A histidine on the face of a helix is the most distinctive residue of this site, with a ring that can both pack against a binder and form hydrogen bonds with it. It belongs to the dimerisation/phosphoacceptor domain-containing protein of a signal transduction histidine kinase from Blastopirellula, and the sequence used here may be just one domain of that protein. The binder is an antibody Fv.

Target: MTADNGATSADAAARKEQLRQLGHDIKSYLGVVTMGFQALDGAKGDPEEFAELFGIIQEDGIKPLKQTVLDMVKLACEEE

Starting design: VH: EVQLVESGGGLVKPGGSLRLSCAASGFTFSTFPMSWVRQTPEKRLEWVATISDDGSDTYFPDSVQGRFTISRDNAKNSLYLQMNSLRAEDTAVYYCARTQQAGRFKYFDSWGQGTTVTVSS VL: DIVMTQTPLSLSVTPGQPASISCKSSQSSKKSPGVNFPNWYLQKPGQSPQLLIYLTELRESGVPDRFSGSGSGTDFTLKISRVEAEDVGVYYCLQGFKYPFTFGGGTKVEIK

In silico complex, binder last:
């Protein structure tokens, strides 16, 4: 016997969980970016604080957000 | 659903040792950092330890550094806290907590029911 | 260490009325205060803490929209637009960015 709907259902469940986790991660990284920019405006008179916040936005927000979006695109482009 | 169940609490004399365990279920344990957080009799919450998802990095406040060890067994979905050289101020309810992270920002999104540790003569 | 200072220590609220809880982070060095995006927890009587708000303003799944968080710099606020009986307990803020992670001292909310 060949593969059946059971294998297809397991793949669908795994895909749904991957999407849920990626969605959660996107929300969290976007939260860092949003709050980071709010804090950055308040730090514009302090060059050291400004630079630290800028780094946080990039390293803890934008870079992992970009990677998470790329992972979501990869998942969406999987053919089955 | 996420479930975290602590065990191993009890009464111990100052200078003694105790090992706490936390059994995790309802999520992919190996992909989350895990933490211990304690609540003192005065109801203050204190972070105690964090371990990375693969167990390669551990973090502690100065108050327990060198006395406590955090470990995990991802094959058994289990988290541990080894507490040595216990002091009266270590008396607390110890919670196992699942740790979410957004870069360097960490927070505890699921907590167990806690296990009570009492350090008394 | 970053100290998280909560006010008030306790709050007695008529059902249906708003409540507001403050959490202020210490200004230690120029490298710390502007990056504390606190999280908020509720511990109901006899229960473990539960996450309400993370990263200052994001509501955890299942948390009613009567809970909101806001703030910037060192001053942060949790608001409950209409307090219900199920909202009683002790509220804690947490900063989870700089080690050691530190909680506020708690704010007890009661119904009068």
């Amino acid at each position: 016997m060949t593969a059946d709907n059971g294998a297809t259902s397991a793949d669908a469940a795994a895909r749904k969980e991957q999407l849920r986790q990626l969605g959660h991660d996107i929300k969290s990284y976007l939260g860092v970016v949003t709050m980071g920019f709010q804090a950055l405006d308040g730090a514009k008179g302090d060059p050291e604080e400004f630079a630290e916040l800028f780094g946080i936005i990039q390293e803890d927000g934008i870079k992992p957000l970009k990677q998470t979006v790329l992972d979501m695109v990869k998942l969406a482009c999987e053919e089955e | 659903e996420v479930q975290l169940v602590e065990s191993g609490g009890g009464l111990v004399k100052p200078g003694g040792s105790l090992r706490l365990s936390c059994a995790a279920s309802g999520f992919t344990f190996s992909t989350f950092p895990m933490s211990w957080v304690r609540q003192t009799p005065e109801k203050r919450l204190e972070w105690v330890a964090t371990i990375s998802d693969d167990g390669s990095d551990t973090y502690f406040p100065d108050s327990v550094q060198g006395r406590f060890t955090i470990s995990r067994d991802n094959a058994k979905n289990s988290l541990y806290l080894q507490m040595n050289s216990l002091r009266a101020e270590d008396t607390a309810v110890y919670y196992c907590a699942r740790t979410q992270q957004a870069g360097r920002f960490k927070y505890f999104d699921s907590w167990g029911q806690g296990t009570t540790v009492t350090v008394s003569s | 260490d970053i100290v998280m200072t909560q006010t008030p220590l306790s709050l007695s609220v008529t059902p249906g009325q708003p409540a507001s809880i403050s959490c202020k982070s210490s200004q230690s060095s120029k490298k710390s205060p502007g990056v504390n995006f606190p999280n908020w927890y509720l511990q109901k009587p006899g229960q473990s803490p539960q996450l309400l708000i993370y990263l200052t303003e994001l509501r955890e799944s299942g948390v009613p929209d009567r809970f909101s968080g806001s703030g910037s710099g060192t001053d942060f606020t949790l608001k409950i637009s209409r307090v219900e009986a199920e909202d009683v307990g002790v509220y804690y803020c947490l900063q989870g960015f700089k080690y050691p992670f530190t909680f506020g001292g708690g704010t007890k909310v009661e119904i009068k």

All structures here are predicted, and each outcome comes from comparing modelled interfaces, with nothing measured. Numbering runs sequentially along each chain and follows no antibody scheme. Binder residues carry the label VH or VL, and unlabelled residues belong to the target.

The site is helical. At the start, CDR-H3 of VH reaches H24, S28, Y29, V32, I56 and D60, while the VL loops cover a surface that includes M35, G36 and L53. Each variant is compared with the parent, meaning the best design so far, and replaces it only by ranking higher.

## VL S32P

VL S32, in CDR-L1, only grazes E52. With proline in its place, the variant ranks about level with the parent, which stays. The proline makes no steady target contact, although neighbouring VL K31 gains a salt bridge to D46. Proline restricts the backbone and removes a hydroxyl, but the serine probably contributes too little for that to matter.

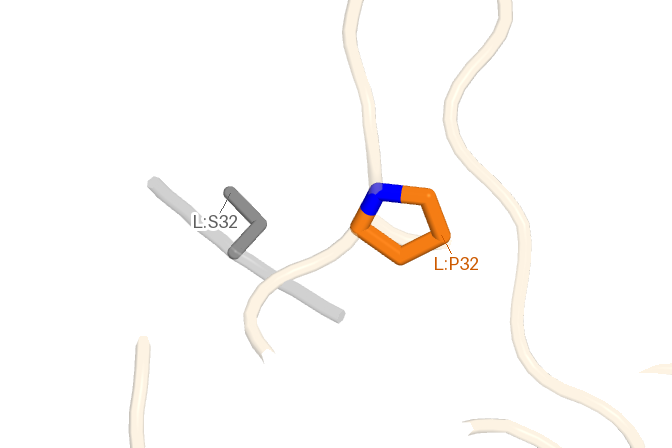
VL S32P, with the old side chain in gray, laid onto the new pose, and the new one in orange; target residues, blue in the close-ups, are too distant to be drawn here. Dashes in these pictures mark polar contacts in a single prediction; some don't hold up in repeat predictions, and the text doesn't count them.

## VL Y54R

VL Y54 is a framework residue just before CDR-L2, in faint contact with H24, K27 and S28. Swapping it for arginine gives a variant that ranks higher and becomes the parent.

VL R54 packs on H24 and forms hydrogen bonds to its side chain, to its backbone and to S28. Meanwhile, VH Y107 loses its own hydrogen bond to S28. The likely advantage is reach: a long, flexible side chain tipped with hydrogen-bond donors can engage polar groups that the rigid tyrosine only approaches.

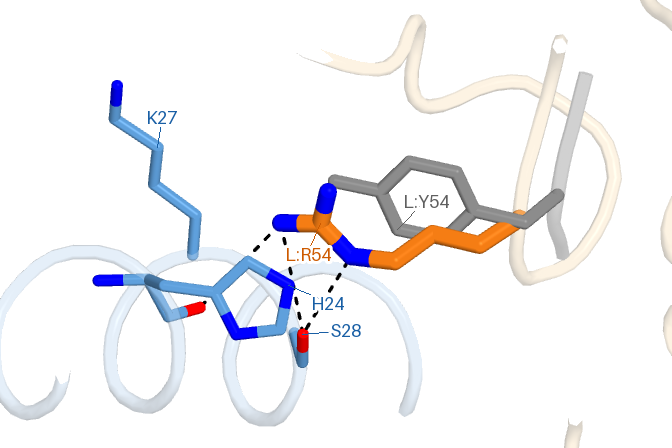
VL Y54R beside target residues H24, K27 and S28.

## VH R104P

In CDR-H3, VH R104 packs on D60, forms a salt bridge with it and adds a hydrogen bond from its own backbone. The proline variant ranks lower and is dropped.

VH P104 still packs on D60, but both polar interactions disappear, and VH A102 loses its packing on S28. Proline has neither a positive charge nor a backbone NH, so it is probably a poor partner for this carboxylate. It may also alter the shape of the loop.

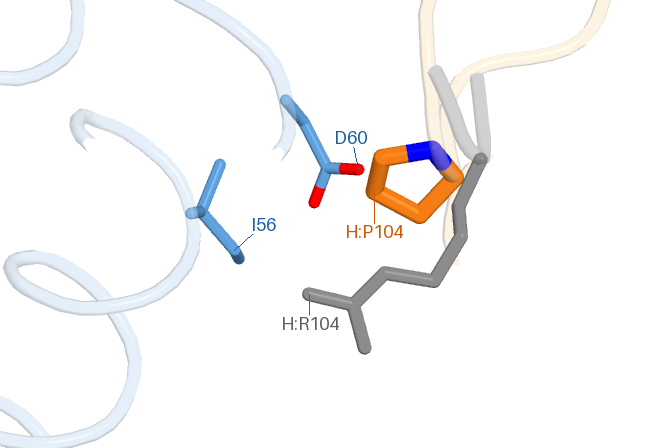
VH R104P with target residues I56 and D60.

## VL S32P with VL R54 present

Proline again replaces VL S32, which still just brushes E52. The ranking hardly moves, and the parent is retained. VL P32 has no stable contact with the target, and VL F37 loses its packing on G36, apparently at little cost.

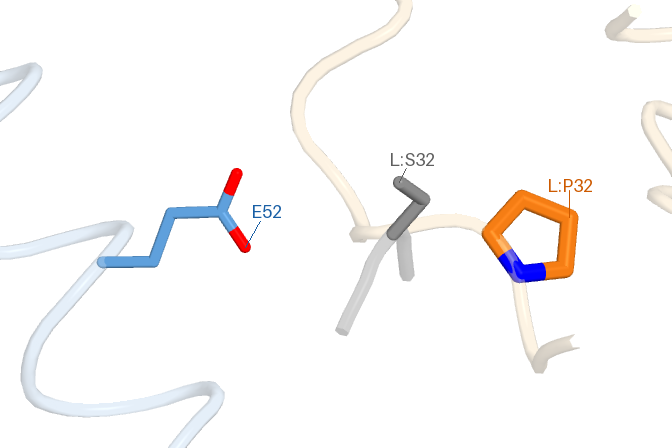
VL S32P near target residue E52.

## VL L55T

VL L55, in CDR-L2, packs on S28 in the parent. A swap to threonine ranks far lower, so the leucine stays.

VL T55 packs on G31 instead. Threonine is shorter, more polar and branched close to the backbone, and it probably cannot cover the helix surface as leucine does. The small change in contacts does not fully explain so large a drop.

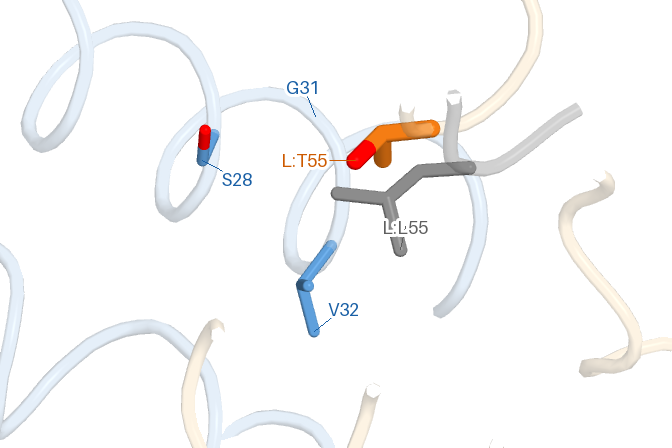
VL L55T with target residues S28, G31 and V32.

## VH F105E

The ring of VH F105, in CDR-H3, rests on V32 and I56. Glutamate here sends the variant far lower in the ranking, and it is discarded.

No reliable pose is predicted, so there are no new contacts to interpret. The likely problem is that the swap removes a large nonpolar surface and puts a charge against two hydrophobic side chains. The nearby negative charge of D60 may make matters worse.

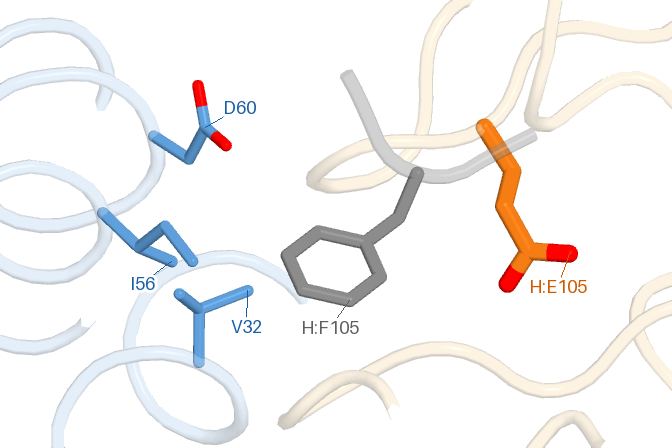
VH F105E with target residues V32, I56 and D60.

## VL F37W

VL F37, in CDR-L1, lies against M35 and G36. The tryptophan variant ranks higher and takes over as parent.

VL W37 keeps those contacts and extends to V32. Elsewhere, VH F105 gains packing on D60, while VL V35 loses L53 and VL E57 loses M35. Glycine has no side chain, so G36 leaves room on the helix for a broad ring. The larger indole plausibly fills that space well enough to outweigh the lost contacts.

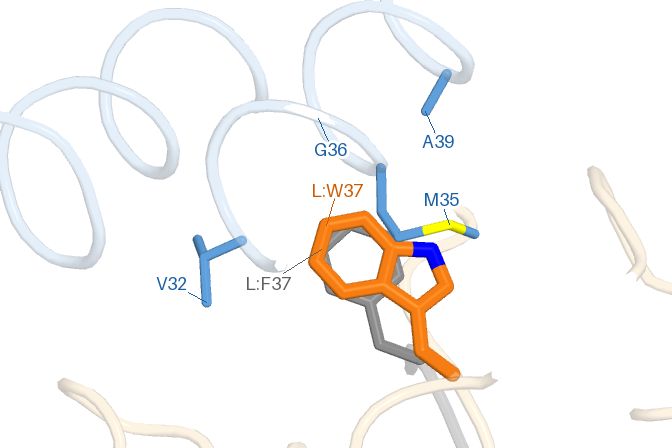
VL F37W with target residues V32, M35, G36 and A39.

## VH Y107W

VH Y107, in CDR-H3, now has only slight contact with H24 and S28. With tryptophan there, the variant ranks higher, and this swap is carried forward too.

VH W107 packs on S28. VL R54 loses its hydrogen bond to the H24 side chain but keeps those to the H24 backbone and S28. Since the tyrosine had already given up its bond to S28, its hydroxyl is probably expendable, and a wider ring seems to use the space better.

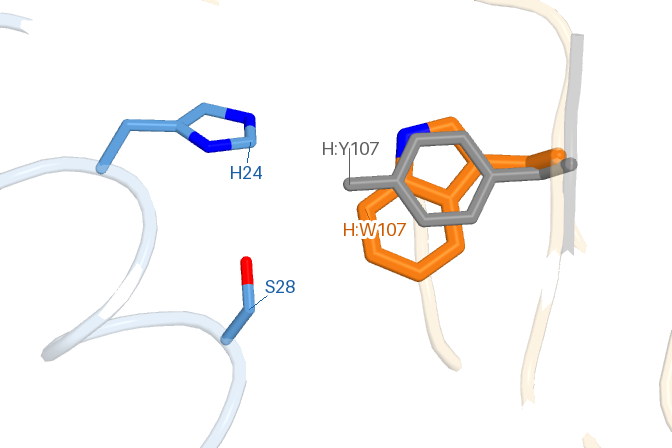
VH Y107W beside target residues H24 and S28.

## VL P33R

VL P33, in CDR-L1, packs against E52, L53 and I56. Arginine leaves the ranking essentially unchanged, so the parent keeps its proline.

VL R33 packs on E49 and forms a salt bridge with it, in place of the proline's contacts. This looks like an even trade. An exposed charge pair competes with water and may be worth no more than the packing it replaces.

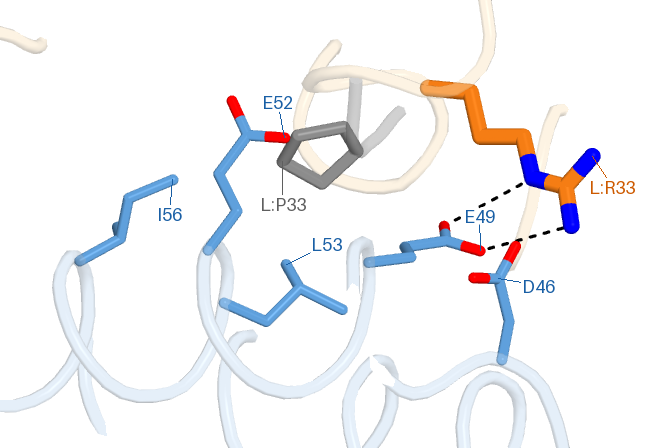
VL P33R with target residues D46, E49, E52, L53 and I56.

## VL K31R

VL K31, also in CDR-L1, is in marginal contact with E52. The arginine variant ranks alongside the parent and is not adopted. VL R31 forms a salt bridge with E48, outside the main site. Again, a charge pair at the rim seems to add little, perhaps because both partners are already well solvated.

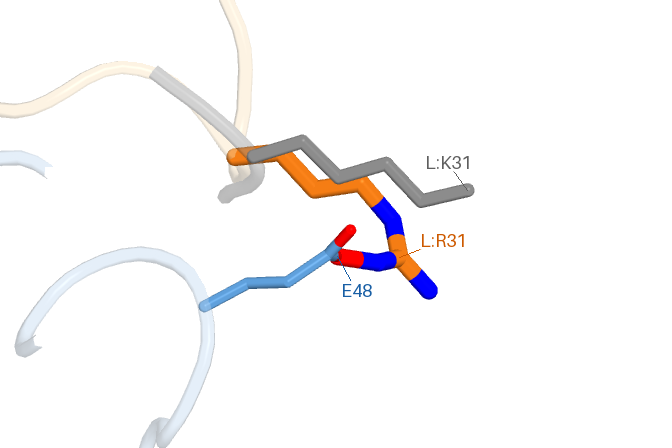
VL K31R with target residue E48.

## VL S32P with both tryptophans present

VL S32 still skims E52 in the current parent, and is once more swapped for proline. The two designs rank about the same, and the serine remains. VL P32 touches E52 just as lightly. Similar results in three backgrounds suggest that this position tolerates proline without gaining from it.

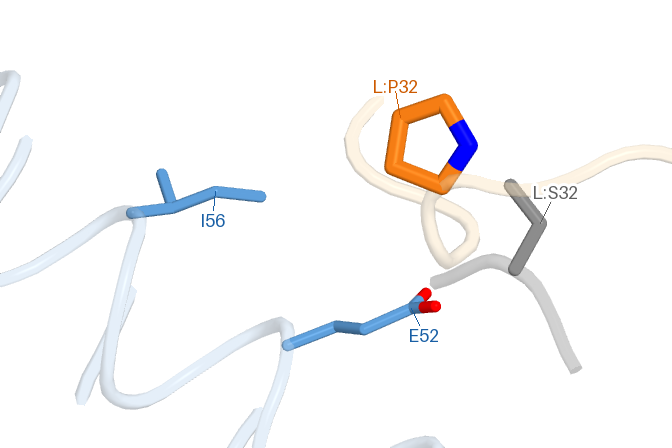
VL S32P with target residues E52 and I56.

## VH Q101R

VH Q101 sits in CDR-H3 but has no steady contact with the target. Swapping in arginine makes no clear difference to the ranking, and the parent stands.

VH R101 finds no steady partner either. Elsewhere, the backbone of VL G71 forms a hydrogen bond to Q38, and VL S72 packs on the same residue, with no evident benefit. Even in a central loop, a side chain that does not engage the target may have little influence.

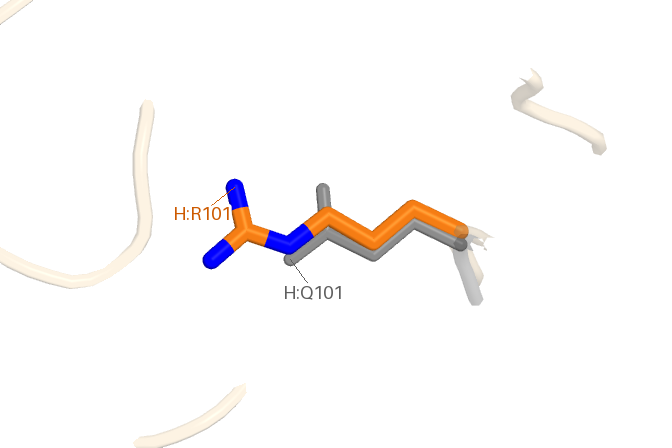
VH Q101R, with no target residue near enough to be drawn.

## VH A102V

The small VH A102, in CDR-H3, packs on S28 and Y29. Valine ranks lower and is not kept.

VH V102 touches the same residues, so the contacts alone do not explain the result. One reasonable inference is that alanine already fills the available space, and the branched valine crowds the helix or strains the loop.

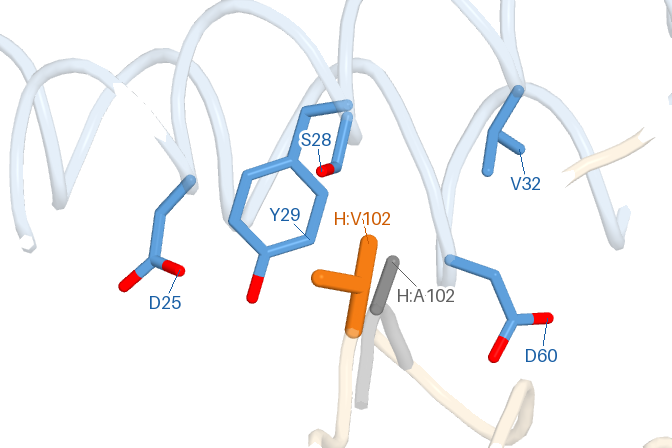
VH A102V among target residues D25, S28, Y29, V32 and D60.

## VL S32G

This swap replaces VL S32, with its light touch on E52, by glycine. The variant ranks on a par with the parent, which is unchanged.

The backbone of VL G32 forms a hydrogen bond to E52, and the contacts of VL G71 and VL S72 with Q38 appear again. Flexible glycine and rigid proline fare alike here, suggesting that the interface depends little on this position.

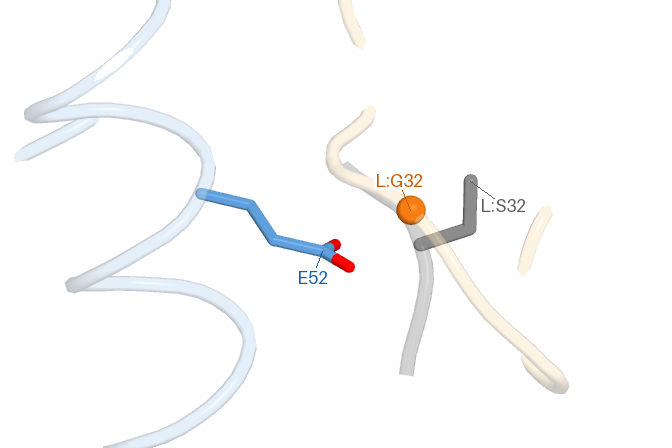
VL S32G beside target residue E52.

## VH Q100E

VH Q100, in CDR-H3, packs on H24 and forms a hydrogen bond to Q21. Glutamate, similar in shape but negatively charged, ranks about equally, so glutamine is retained.

VH E100 preserves both interactions and adds a hydrogen bond to H24. It also brings its charge close to D25. The new bond and the repulsion may roughly cancel.

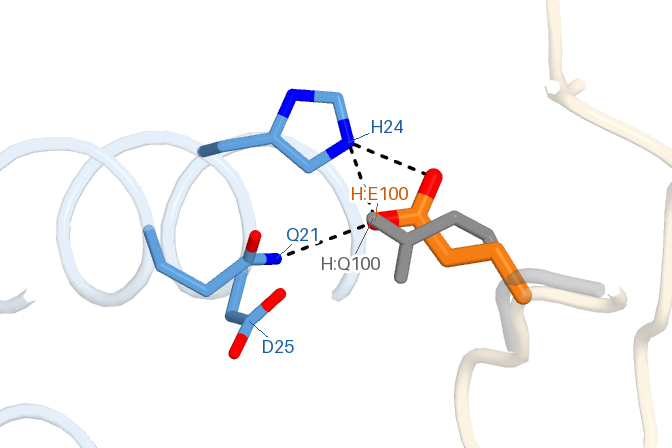
VH Q100E with target residues Q21, H24 and D25.

## VH R104F

VH R104 holds D60 through packing, a salt bridge and a backbone hydrogen bond. Replaced by phenylalanine, it yields a variant that ranks far lower and is rejected.

VH F104 keeps only the backbone bond, and VL R54 regains its hydrogen bond to the H24 side chain. Both proline and phenylalanine remove the salt bridge, and both rank lower, which points to the positive side chain as important. Phenylalanine also loses the packing on D60, a possible reason for its larger drop.

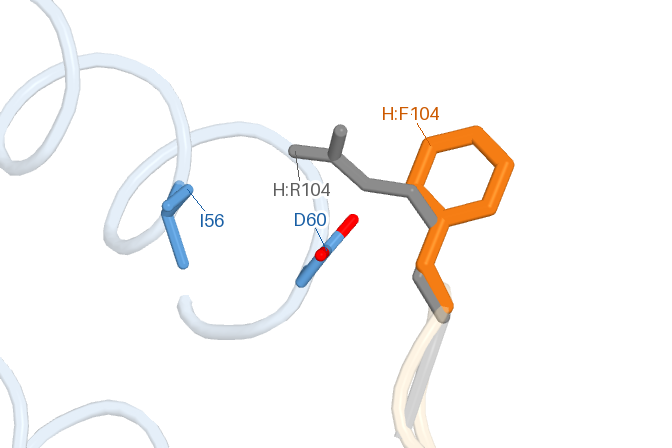
VH R104F with target residues I56 and D60.

## VL L58F

VL L58, in CDR-L2, lightly contacts K27, S28 and G31. The phenylalanine variant ranks lower, leaving the parent in place.

VL F58 packs on G31 and T34, and VL L55 gains packing on G31, but VL R54 loses its hydrogen bond to the H24 backbone. The ring may shift the loop enough to disturb that bond, at a cost that the added packing does not repay.

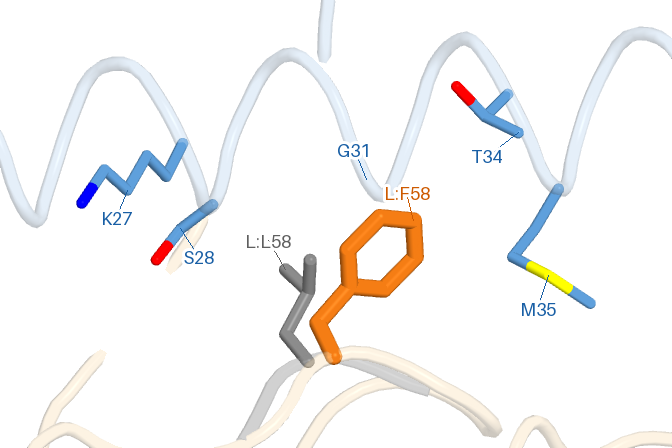
VL L58F with target residues K27, S28, G31, T34 and M35.

## The resulting design

The best design overall carries VL Y54R, VL F37W and VH Y107W. It ranks far higher than the start, and its interface is predicted with confidence.

Final design: VH: EVQLVESGGGLVKPGGSLRLSCAASGFTFSTFPMSWVRQTPEKRLEWVATISDDGSDTYFPDSVQGRFTISRDNAKNSLYLQMNSLRAEDTAVYYCARTQQAGRFKWFDSWGQGTTVTVSS VL: DIVMTQTPLSLSVTPGQPASISCKSSQSSKKSPGVNWPNWYLQKPGQSPQLLIRLTELRESGVPDRFSGSGSGTDFTLKISRVEAEDVGVYYCLQGFKYPFTFGGGTKVEIK

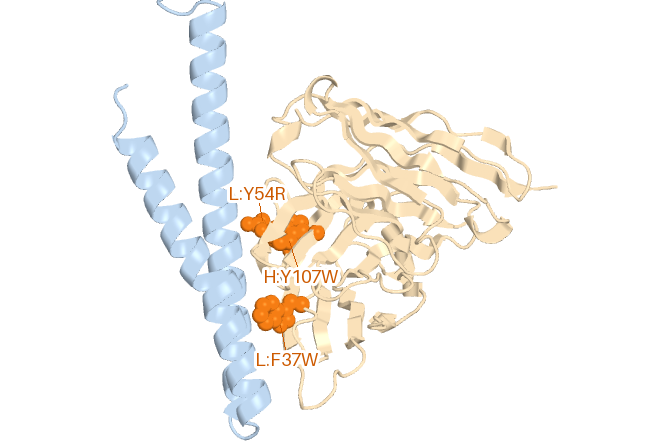
The whole final complex, with the target in pale blue, the binder in pale orange and the side chains that differ from the start as orange spheres.

## What this target wants

The predictions favor aromatic side chains over the nonpolar middle of the site: phenylalanine at VH 105 against V32 and I56, and tryptophan at VL 37 across V32, M35 and G36. Around S28, they favor tryptophan at VH 107, leucine at VL 55 and a small alanine at VH 102.

Two arginines supply the main modelled polar anchors. VL R54 forms hydrogen bonds to S28 and the H24 backbone, and VH R104 pairs with D60. By comparison, new salt bridges to E48 or E49 bring no predicted gain, and VL 32, VH 100 and VH 101 tolerate the swaps tried.

The predictions argue against putting an acidic side chain at VH 105, removing the positive charge at VH 104, replacing the leucine at VL 55 with a short polar residue, and adding bulk at VH 102 or VL 58. They favor a larger side chain where the target appears to leave room for it and the anchors on H24 and D60 stay in place.